# Mutations at the interface between a nanobody and a bacterial polyketide cyclase/dehydrase

The target was a bacterial polyketide cyclase/dehydrase.

Target sequence: MTTSWSRSYCQEITASPEKVWAVLADVSTWKEWNAGVEAIEIEGAFASGVWFSMVLPDNEVFRSQLIDVSVPLHFVDATWIGETVVRVTHSIEPLPMDRCRVTFTANAEGPEAQDIGDGASADFPEVLVSLAMYVEKR

Starting nanobody, numbered sequentially along the chain: EVQLVESGGGLVQPGGSLRLSCAASDYISRFYAMGWYRQAPGKGREFVAAINRFGSANYADSVKGRFTISRDNSKNTVYLQMNSLRAEDTAVYYCAARGFFGTRNKYWGQGTQVTVSS

Folding the sequences together gives this model.
Amino acid sequence: MTTSWSRSYCQEITASPEKVWAVLADVSTWKEWNAGVEAIEIEGAFASGVWFSMVLPDNEVFRSQLIDVSVPLHFVDATWIGETVVRVTHSIEPLPMDRCRVTFTANAEGPEAQDIGDGASADFPEVLVSLAMYVEKR
Amino acid sequence: EVQLVESGGGLVQPGGSLRLSCAASDYISRFYAMGWYRQAPGKGREFVAAINRFGSANYADSVKGRFTISRDNSKNTVYLQMNSLRAEDTAVYYCAARGFFGTRNKYWGQGTQVTVSS
């Protein structure tokens, strides 16, 4: 039985779920609100099974796969670090008065799941605040 | 709380060499990557070199072939060997560390001055 490690962070955004989805599903916006993304390229439509690559400010490249895309409610990507997989669920919960709550949940399974998951999710609070600012100013 | 302390900066003539050290107050193997950034007066901070926990290194194009990053986990220290120094390498050099997918550096040192002048 592999260790199941999980951590969630959320942010309320004064924008409709559809407006937030439009930003999340357009990977070309990610470098504008996620300081850790130097460049990003998706290998097709924003859909289940499609891969994307992120270049970090230190030139390291990660490849991730979209494994579940449910417009405009959530999407899940998966990244393999050796034999450990990190899945990040990006959920949008509608709230009254054209607001929503966005939650990023990291799940790590496999060797070193806790250390890998901690590292993968450590900046989520700051990323979520930046996403909110980006969406709300558009 | 993690502290990063740089050392090894100084004044050197063009073509000279310096070796920077970054000592961490915690074991460096907990970080996915550590690296060096530099900032000249009036300019933005720019990436220089980074090394991940597997020993794989990345360099800015401007320093490839001249700079070498390395790490010694037993001493909790990351090094930057700078050879063939040029005037444009003059800057404050900062050490930084990040986690795995942590896409921004969480910890920064205070910096060490490198001055290349004839």
């Amino acid at each position: 039985m592999t260790t199941s490690w999980s951590r969630s962070y959320c942010q309320e955004i004064t924008a409709s779920p559809e407006k937030v989805w439009a930003v999340l599903a357009d990977v070309s916006t990610w470098k504008e609100w996620n300081a850790g993304v130097e460049a990003i390229e998706i290998e097709g439509a924003f859909a289940s099974g499609v891969w994307f690559s992120m270049v970090l400010p230190d030139n390291e490249v990660f490849r991730s796969q979209l494994i579940d895309v449910s417009v405009p409610l959530h999407f899940v990507d998966a990244t393999w670090i050796g034999e450990t997989v990190v899945r990040v669920t990006h959920s949008i919960e509608p709230l009254p008065m054209d607001r929503c709550r966005v939650t990023f949940t990291a799940n790590a399974e496999g060797p070193e799941a806790q250390d890998i998951g901690d590292g993968a999710s450590a900046d989520f609070p700051e990323v979520l605040v930046s996403l909110a600012m980006y969406v709300e100013k558009r | 709380e993690v502290q990063l302390v740089e050392s090894g900066g100084g004044l050197v003539q063009p073509g000279g060499s310096l070796r920077l050290s970054c000592a961490a107050s915690d074991y460096i193997s907990r970080f996915y990557a550590m690296g060096w950034y530099r900032q000249a007066p009036g300019k933005g901070r720019e990436f220089v070199a980074a090394i991940n926990r597997f020993g794989s290194a990345n360099y800015a194009d401007s320093v490839k072939g001249r700079f070498t990053i390395s790490r010694d986990n037993s001493k909790n220290t990351v090094y930057l060997q700078m050879n063939s120094l040029r005037a444009e390498d003059t800057a404050v050099y900062y050490c930084a560390a990040r986690g795995f997918f942590g896409t921004r550096n969480k910890y920064w040192g205070q910096g060490t001055q490198v001055t290349v002048s004839s």

Nothing was tested at the bench, so every structure and every effect on binding is a model's prediction.

## CDR1 and CDR3

The first mutant combined Y32R and K106I. Binder Y32 had hydrogen-bonded to target E60 and rested against F62, while K106 had paired with target E126 and bonded to the A122 backbone. The modelled interface deteriorated, and the mutant could not be placed reliably. Losing either the aromatic ring or the salt bridge may have been responsible.

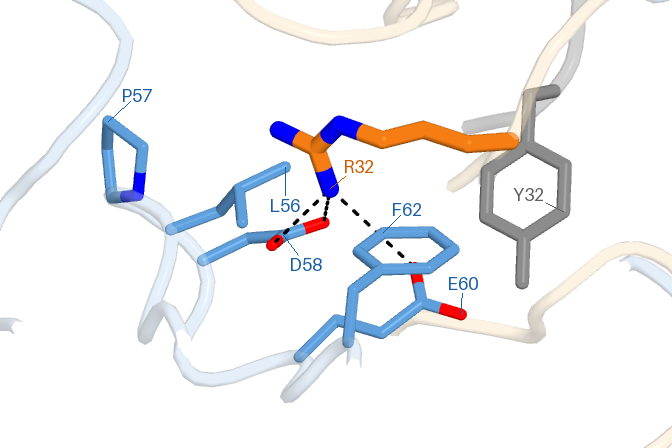
Y32R near target D58, E60 and F62, with the old side chain in gray, the new one in orange and target residues in blue. Throughout, dashed lines are the polar contacts of just the one model drawn; the text counts only contacts that most of the models share.

R98K and G99Q were next applied to the starting sequence, in which R98 bridged the target's D58 and E60 and touched L56, and G99 grazed G119. This pair also made the modelled interface deteriorate, leaving its geometry uncertain. Lysine keeps the charge but may span two carboxylates less well than arginine, although the glutamine could also have interfered.

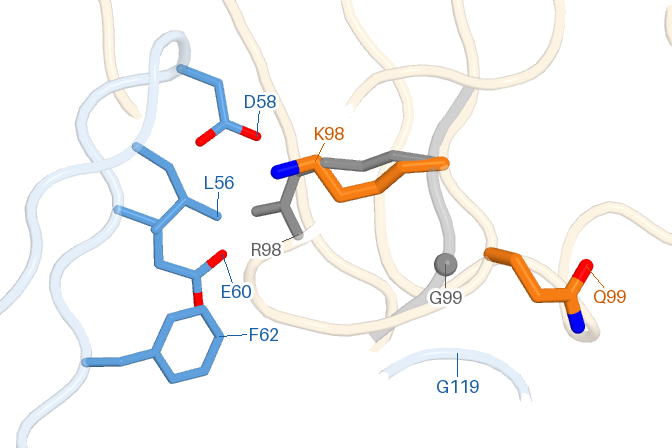
R98K and G99Q, laid onto the parent's pose, with target D58, E60 and G119.

G99R and G102T replaced two CDR3 glycines that had only brushed target G119 and D123, respectively. The modelled interface improved, and this mutant became the parent sequence. T102 hydrogen-bonded to the target's A120 backbone, while R99 found no lasting partner and K106 lost its bond to A122. The new bond, or a stiffer loop, could explain the gain.

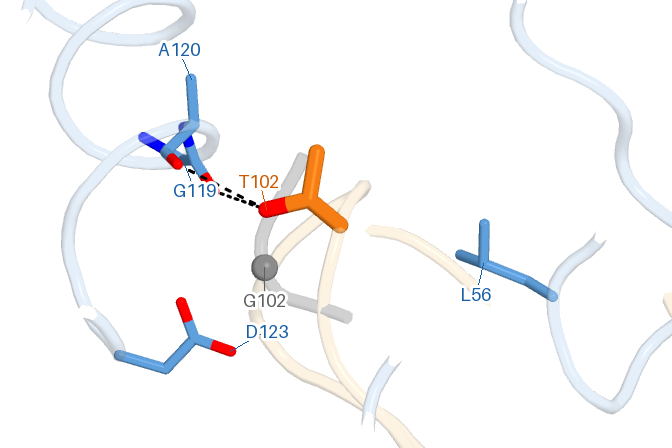
G102T with target G119, A120 and D123.

## Position 32 and the aromatic residues of CDR3

Y32R, A33K and F100Y were introduced together. In the parent sequence, Y32 bonded to target E60, A33 lay at the edge of D58, and F100 rested on G119 and A122. The modelled interface deteriorated sharply, and no dependable arrangement emerged. Added positive charge near the acidic residues apparently did not suffice, perhaps because the longer side chains fitted poorly.

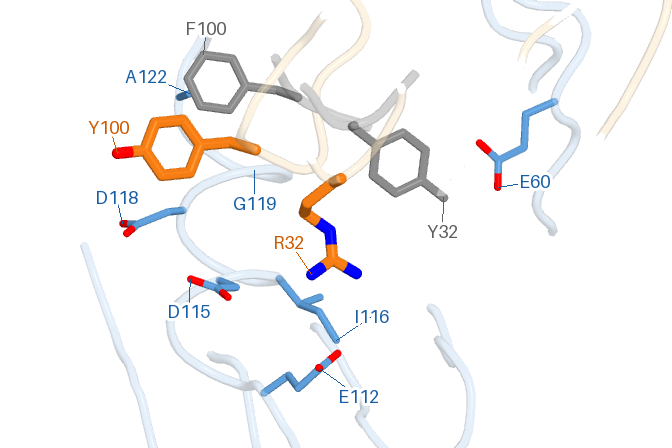
F100Y and Y32R with target E60, D118, G119 and A122.

Another mutant carried N58G, F100V and K106R. Binder N58 had touched target N59, F100 had covered G119 and A122, and K106 had formed a salt bridge with E126. A large deterioration of the modelled interface followed, with no trustworthy placement. The smaller residues at 58 and 100 plausibly gave up packing surface.

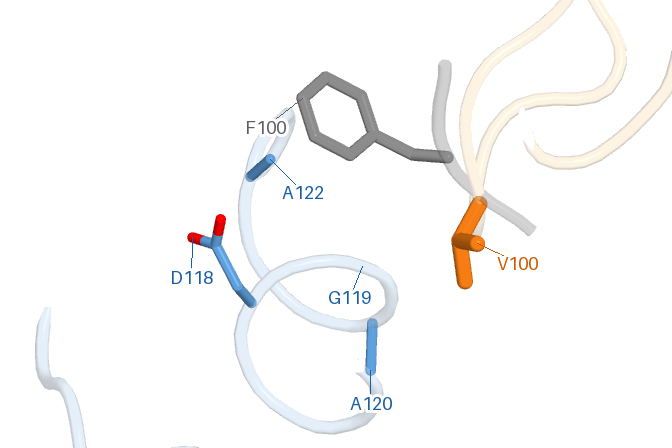
F100V, laid onto the parent's pose, with target G119, A120 and A122.

Y32R was then combined with R98Q and T103Y. Y32 and R98 had both engaged target E60, R98 also reached D58, and T103 lay against D123. Again the modelled interface deteriorated greatly, and the contacts could not be established. Neutral glutamine cannot form R98's salt bridges, which offered one explanation among several.

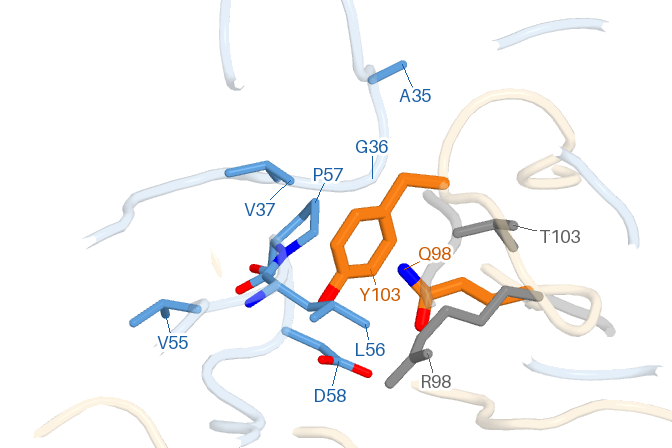
T103Y and R98Q, laid onto the parent's pose, with target G36, P57 and D58.

Y32D and R98F altered the same partners of the target's E60 and D58 while leaving T103 alone. The modelled interface deteriorated severely, and the binder had no well-defined position. Removing a positive charge and adding a negative one beside these carboxylates probably turned attraction into repulsion.

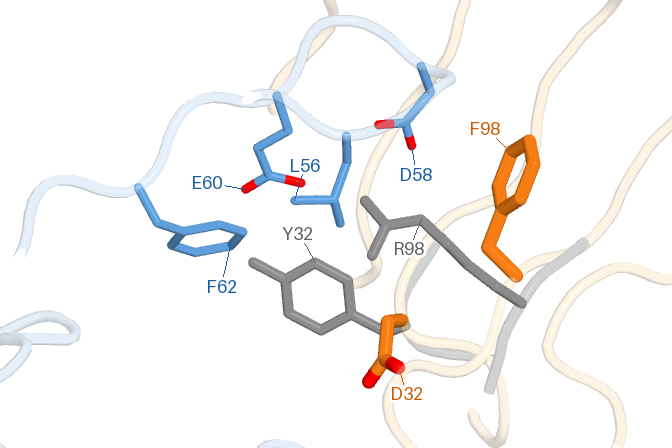
Y32D and R98F, laid onto the parent's pose, with target D58, E60 and F62.

F100Y and F101W changed neighbouring rings, the first lying over target G119 and A122 and the second against F62, I81 and A120. The modelled interface was essentially unchanged, and the parent sequence was kept. Y100 additionally reached D118, while W101 extended to T79, I116 and G119 and hydrogen-bonded to the I116 backbone. The larger rings seemed to fit, but the contacts did not explain why they brought no gain.

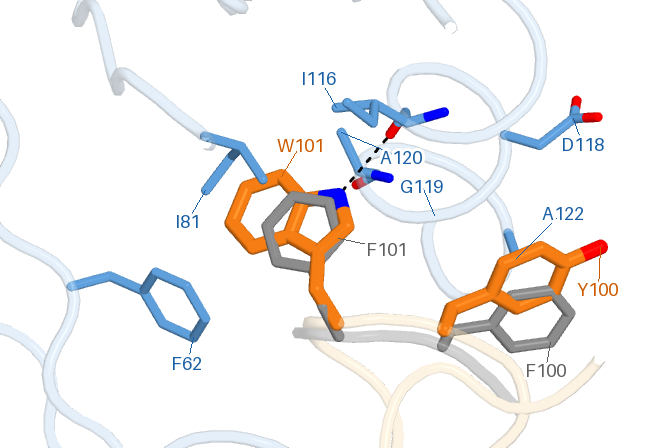
F101W and F100Y with target F62, I81, I116 and D118.

With Y32K and T103Y, the binder exchanged the tyrosine bonded to target E60 and the threonine beside D123. The modelled interface deteriorated markedly, and no convincing complex was obtained. Lysine, like arginine, may have been a poor substitute for the ring at 32, so this result said little about tyrosine at 103.

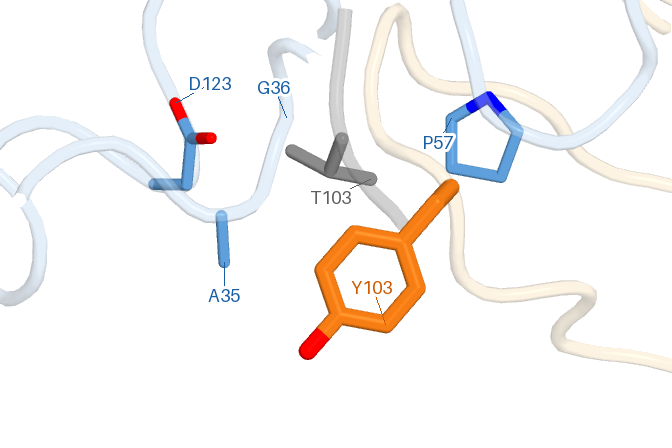
T103Y with target G36, P57 and D123.

Y32N, F101R and T103R replaced residues that had met target E60, the F62/I81/A120 patch and D123, respectively. Here the modelled interface deteriorated. N32 kept the hydrogen bond to E60 but not the packing, R101 bonded to T79 but lost I81, and R103 touched G36. New salt bridges from binder R99 to target D118 and from R104 to E126 apparently could not offset the lost aromatic packing.

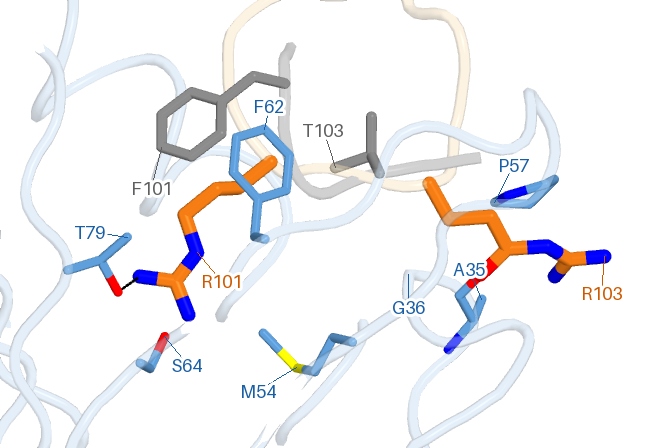
F101R and T103R with target G36, F62 and T79.

## CDR2 and the middle of CDR3

R99N and T102G removed an arginine without a stable partner and the threonine bonded to the target's A120 backbone. The result was a deterioration of the modelled interface. N99 hydrogen-bonded to target D123 and binder Y32 reached I81, but G102 only skimmed G36, V37 and L56. The threonine's bond, or its restraint on the loop, may have been worth more than these additions.

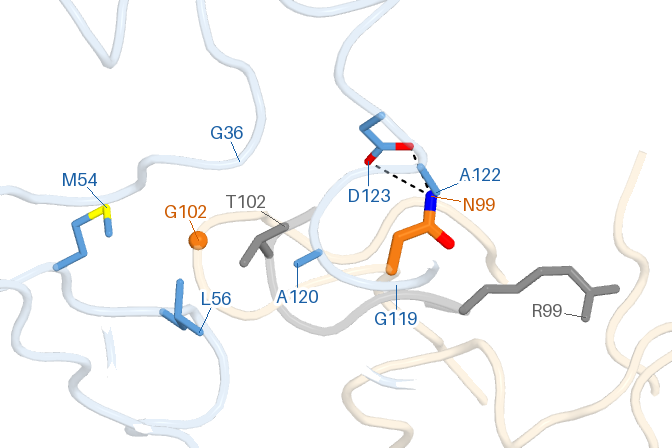
T102G and R99N with target G36, L56, A120 and D123.

T102G was also paired with F54G, stripping away both the bond to target A120 and a CDR2 ring that had leaned on I81. The modelled interface deteriorated heavily, and the docking became uncertain. The drop exceeded that of the previous mutant, hinting that F54 mattered, although the two also differed at position 99.

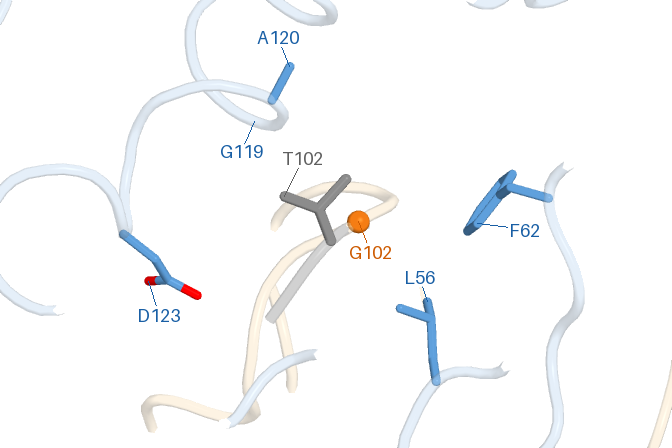
T102G with target L56, G119 and A120.

N58D, Y59L and T102L came next. Binder N58 had contacted target N59, which binder Y59 only just reached, and T102 had bonded to A120. A steep deterioration of the modelled interface left the new contacts unresolved. Leucine lacks the threonine hydroxyl, and the aspartate brought negative charge towards an already acidic surface, so either could have contributed.

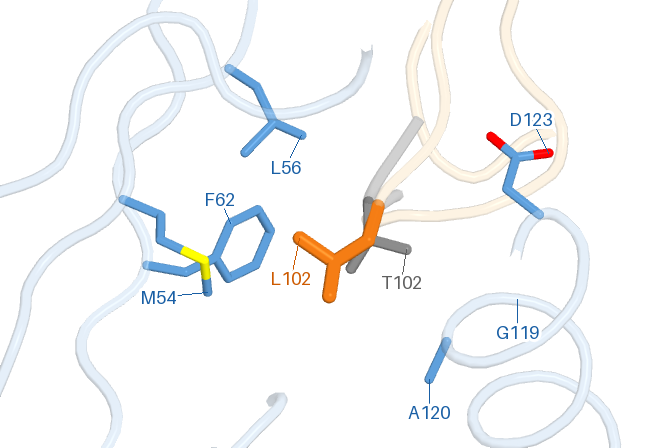
T102L with target L56, F62 and A120.

F100Y and F101W returned, now with T103W. The original residues had touched target G119 and A122, the F62/I81/A120 patch, and D123, respectively. The modelled interface improved greatly, making this the new parent sequence.

Y100 lay on D118 and G119, and W101 again filled its patch and bonded to the I116 backbone. W103 settled against a different surface, formed by target L56, P57 and D58. Elsewhere, binder R99 paired with target D115, Y32 reached I81, and the Y59 backbone bonded to N59. Because the first two mutations together had been neutral, T103W made the difference in this background, probably by giving CDR3 another broad anchor.

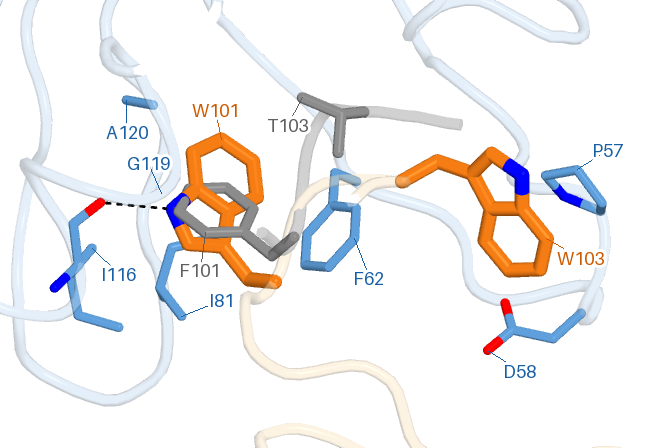
F101W and T103W with target P57, D58, F62, I81 and I116.

N58Y and R104T were made in this new parent. Binder N58 had touched target N59, while R104 had bonded to the D118 and G119 backbones and lain against G119 and D123. The modelled interface improved further, and both mutations were carried forward.

Y58 covered target N59 and E60, T104 rested on A122, and W103 shifted from L56 to G36. Binder Y32 and F54 lost contact with I81 and G82, respectively. The broader ring at 58 may have outweighed these losses, but neither mutation was tested alone.

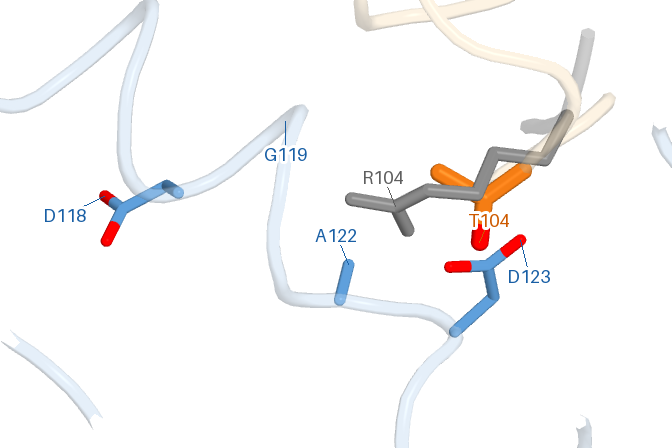
R104T with target D118, G119, A122 and D123.

## The CDR3 tryptophans and nearby CDR2 positions

Y58W, Y100D and W103M changed rings that had covered target N59 and E60, the D115/D118/G119 stretch of helix, and G36, P57 and D58, respectively. The modelled interface deteriorated substantially, with no credible binding mode. Aspartate at 100 was probably repelled by the helix's carboxylates, and flexible methionine may have replaced the flat indole poorly.

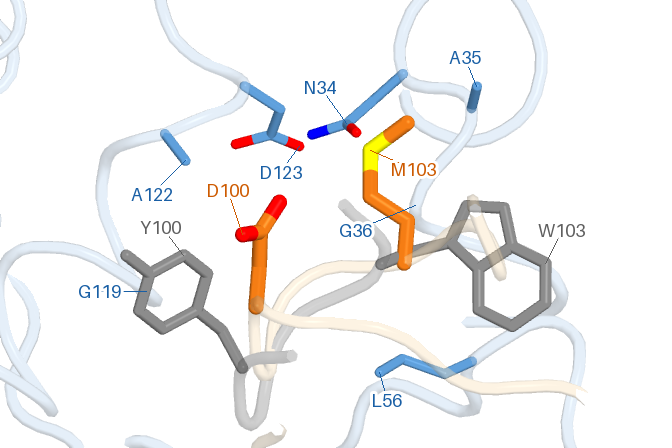
W103M and Y100D with target G36, G119, A122 and D123.

A50L and W101D altered a small residue against target D58 and the tryptophan lodged among F62, T79, I81, I116 and A120. The modelled interface deteriorated drastically, and the binder's position was unclear. Burying a carboxylate in that largely nonpolar patch would be costly, and leucine may have crowded D58.

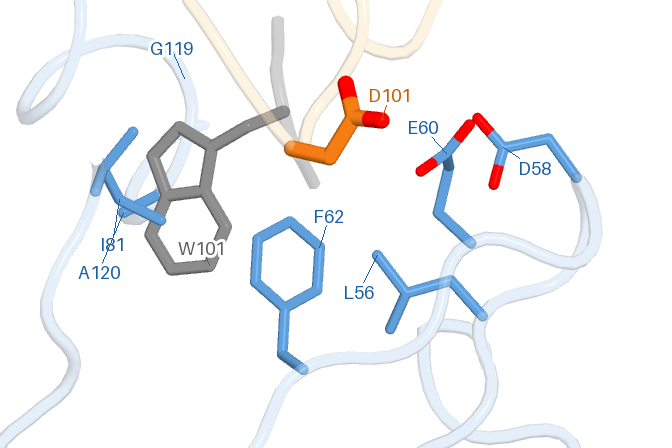
W101D with target F62, I81 and A120.

W101M and W103T removed both tryptophans, one from the target's F62/I81 patch and the other from G36, P57 and D58. The deterioration of the modelled interface was large. M101 retained F62, I81 and A120 and made a backbone bond to G119, but lost T79 and I116. T103 returned to D123, T102 moved from G119 towards A120 and D123, and R99 lost its salt bridge to D115. The smaller side chains seemed unable to hold both surfaces.

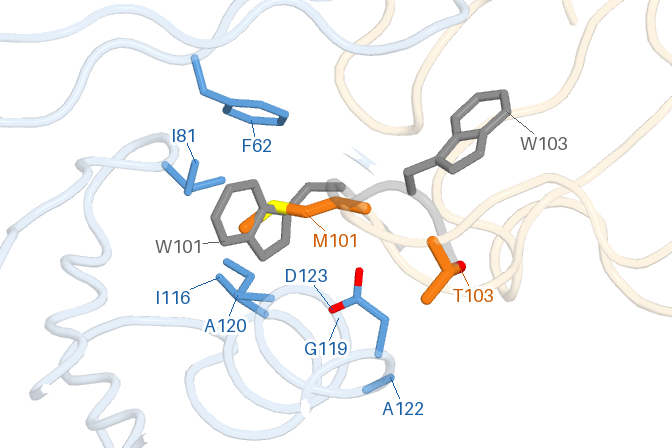
W101M and W103T with target F62, I81, G119 and D123.

## The interface as a whole

The best design carried N58Y, G99R, F100Y, F101W, G102T, T103W and R104T. Its modelled interface was confidently predicted and greatly improved over the start.

Final sequence: EVQLVESGGGLVQPGGSLRLSCAASDYISRFYAMGWYRQAPGKGREFVAAINRFGSAYYADSVKGRFTISRDNSKNTVYLQMNSLRAEDTAVYYCAARRYWTWTNKYWGQGTQVTVSS

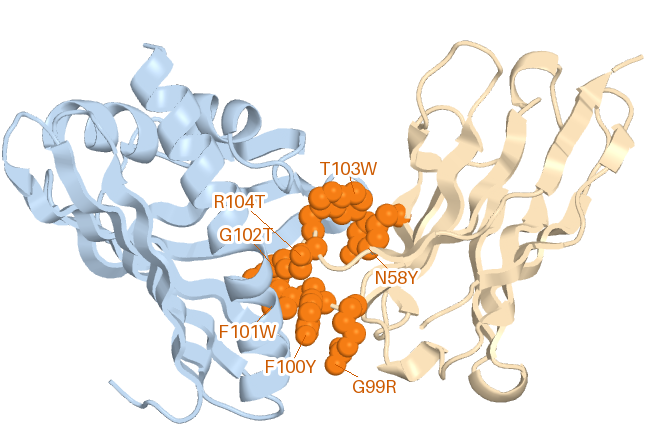
The final complex, with the target in pale blue, the binder in pale orange and side chains that differ from the start as orange spheres.

The predictions favored a binder with broad aromatic side chains in CDR3. Tryptophan at 103, against target G36, P57 and D58, had the clearest support. It worked alongside W101, which filled the patch around F62, I81 and I116, and Y100, which lay along the helix at D115 to G119. Threonine suited position 102, where it bonded to the helix backbone, finally at G119, and the compact T104 sat against A122.

Around the target's D58, N59 and E60, the predictions favored keeping binder R98 for its salt bridges, Y32 for hydrogen bonding and packing, and Y58 for coverage. Binder F47, A50 and N52 completed that surface, while R53 and R99 paired with target D115, and R53 also with E112.

The changes to avoid, inferred mostly from combined mutations, were replacing Y32 or R98, shrinking the aromatic residues of CDR3, giving up the threonine at 102, placing charge at 101, and bringing aspartate close to the target's acidic surfaces.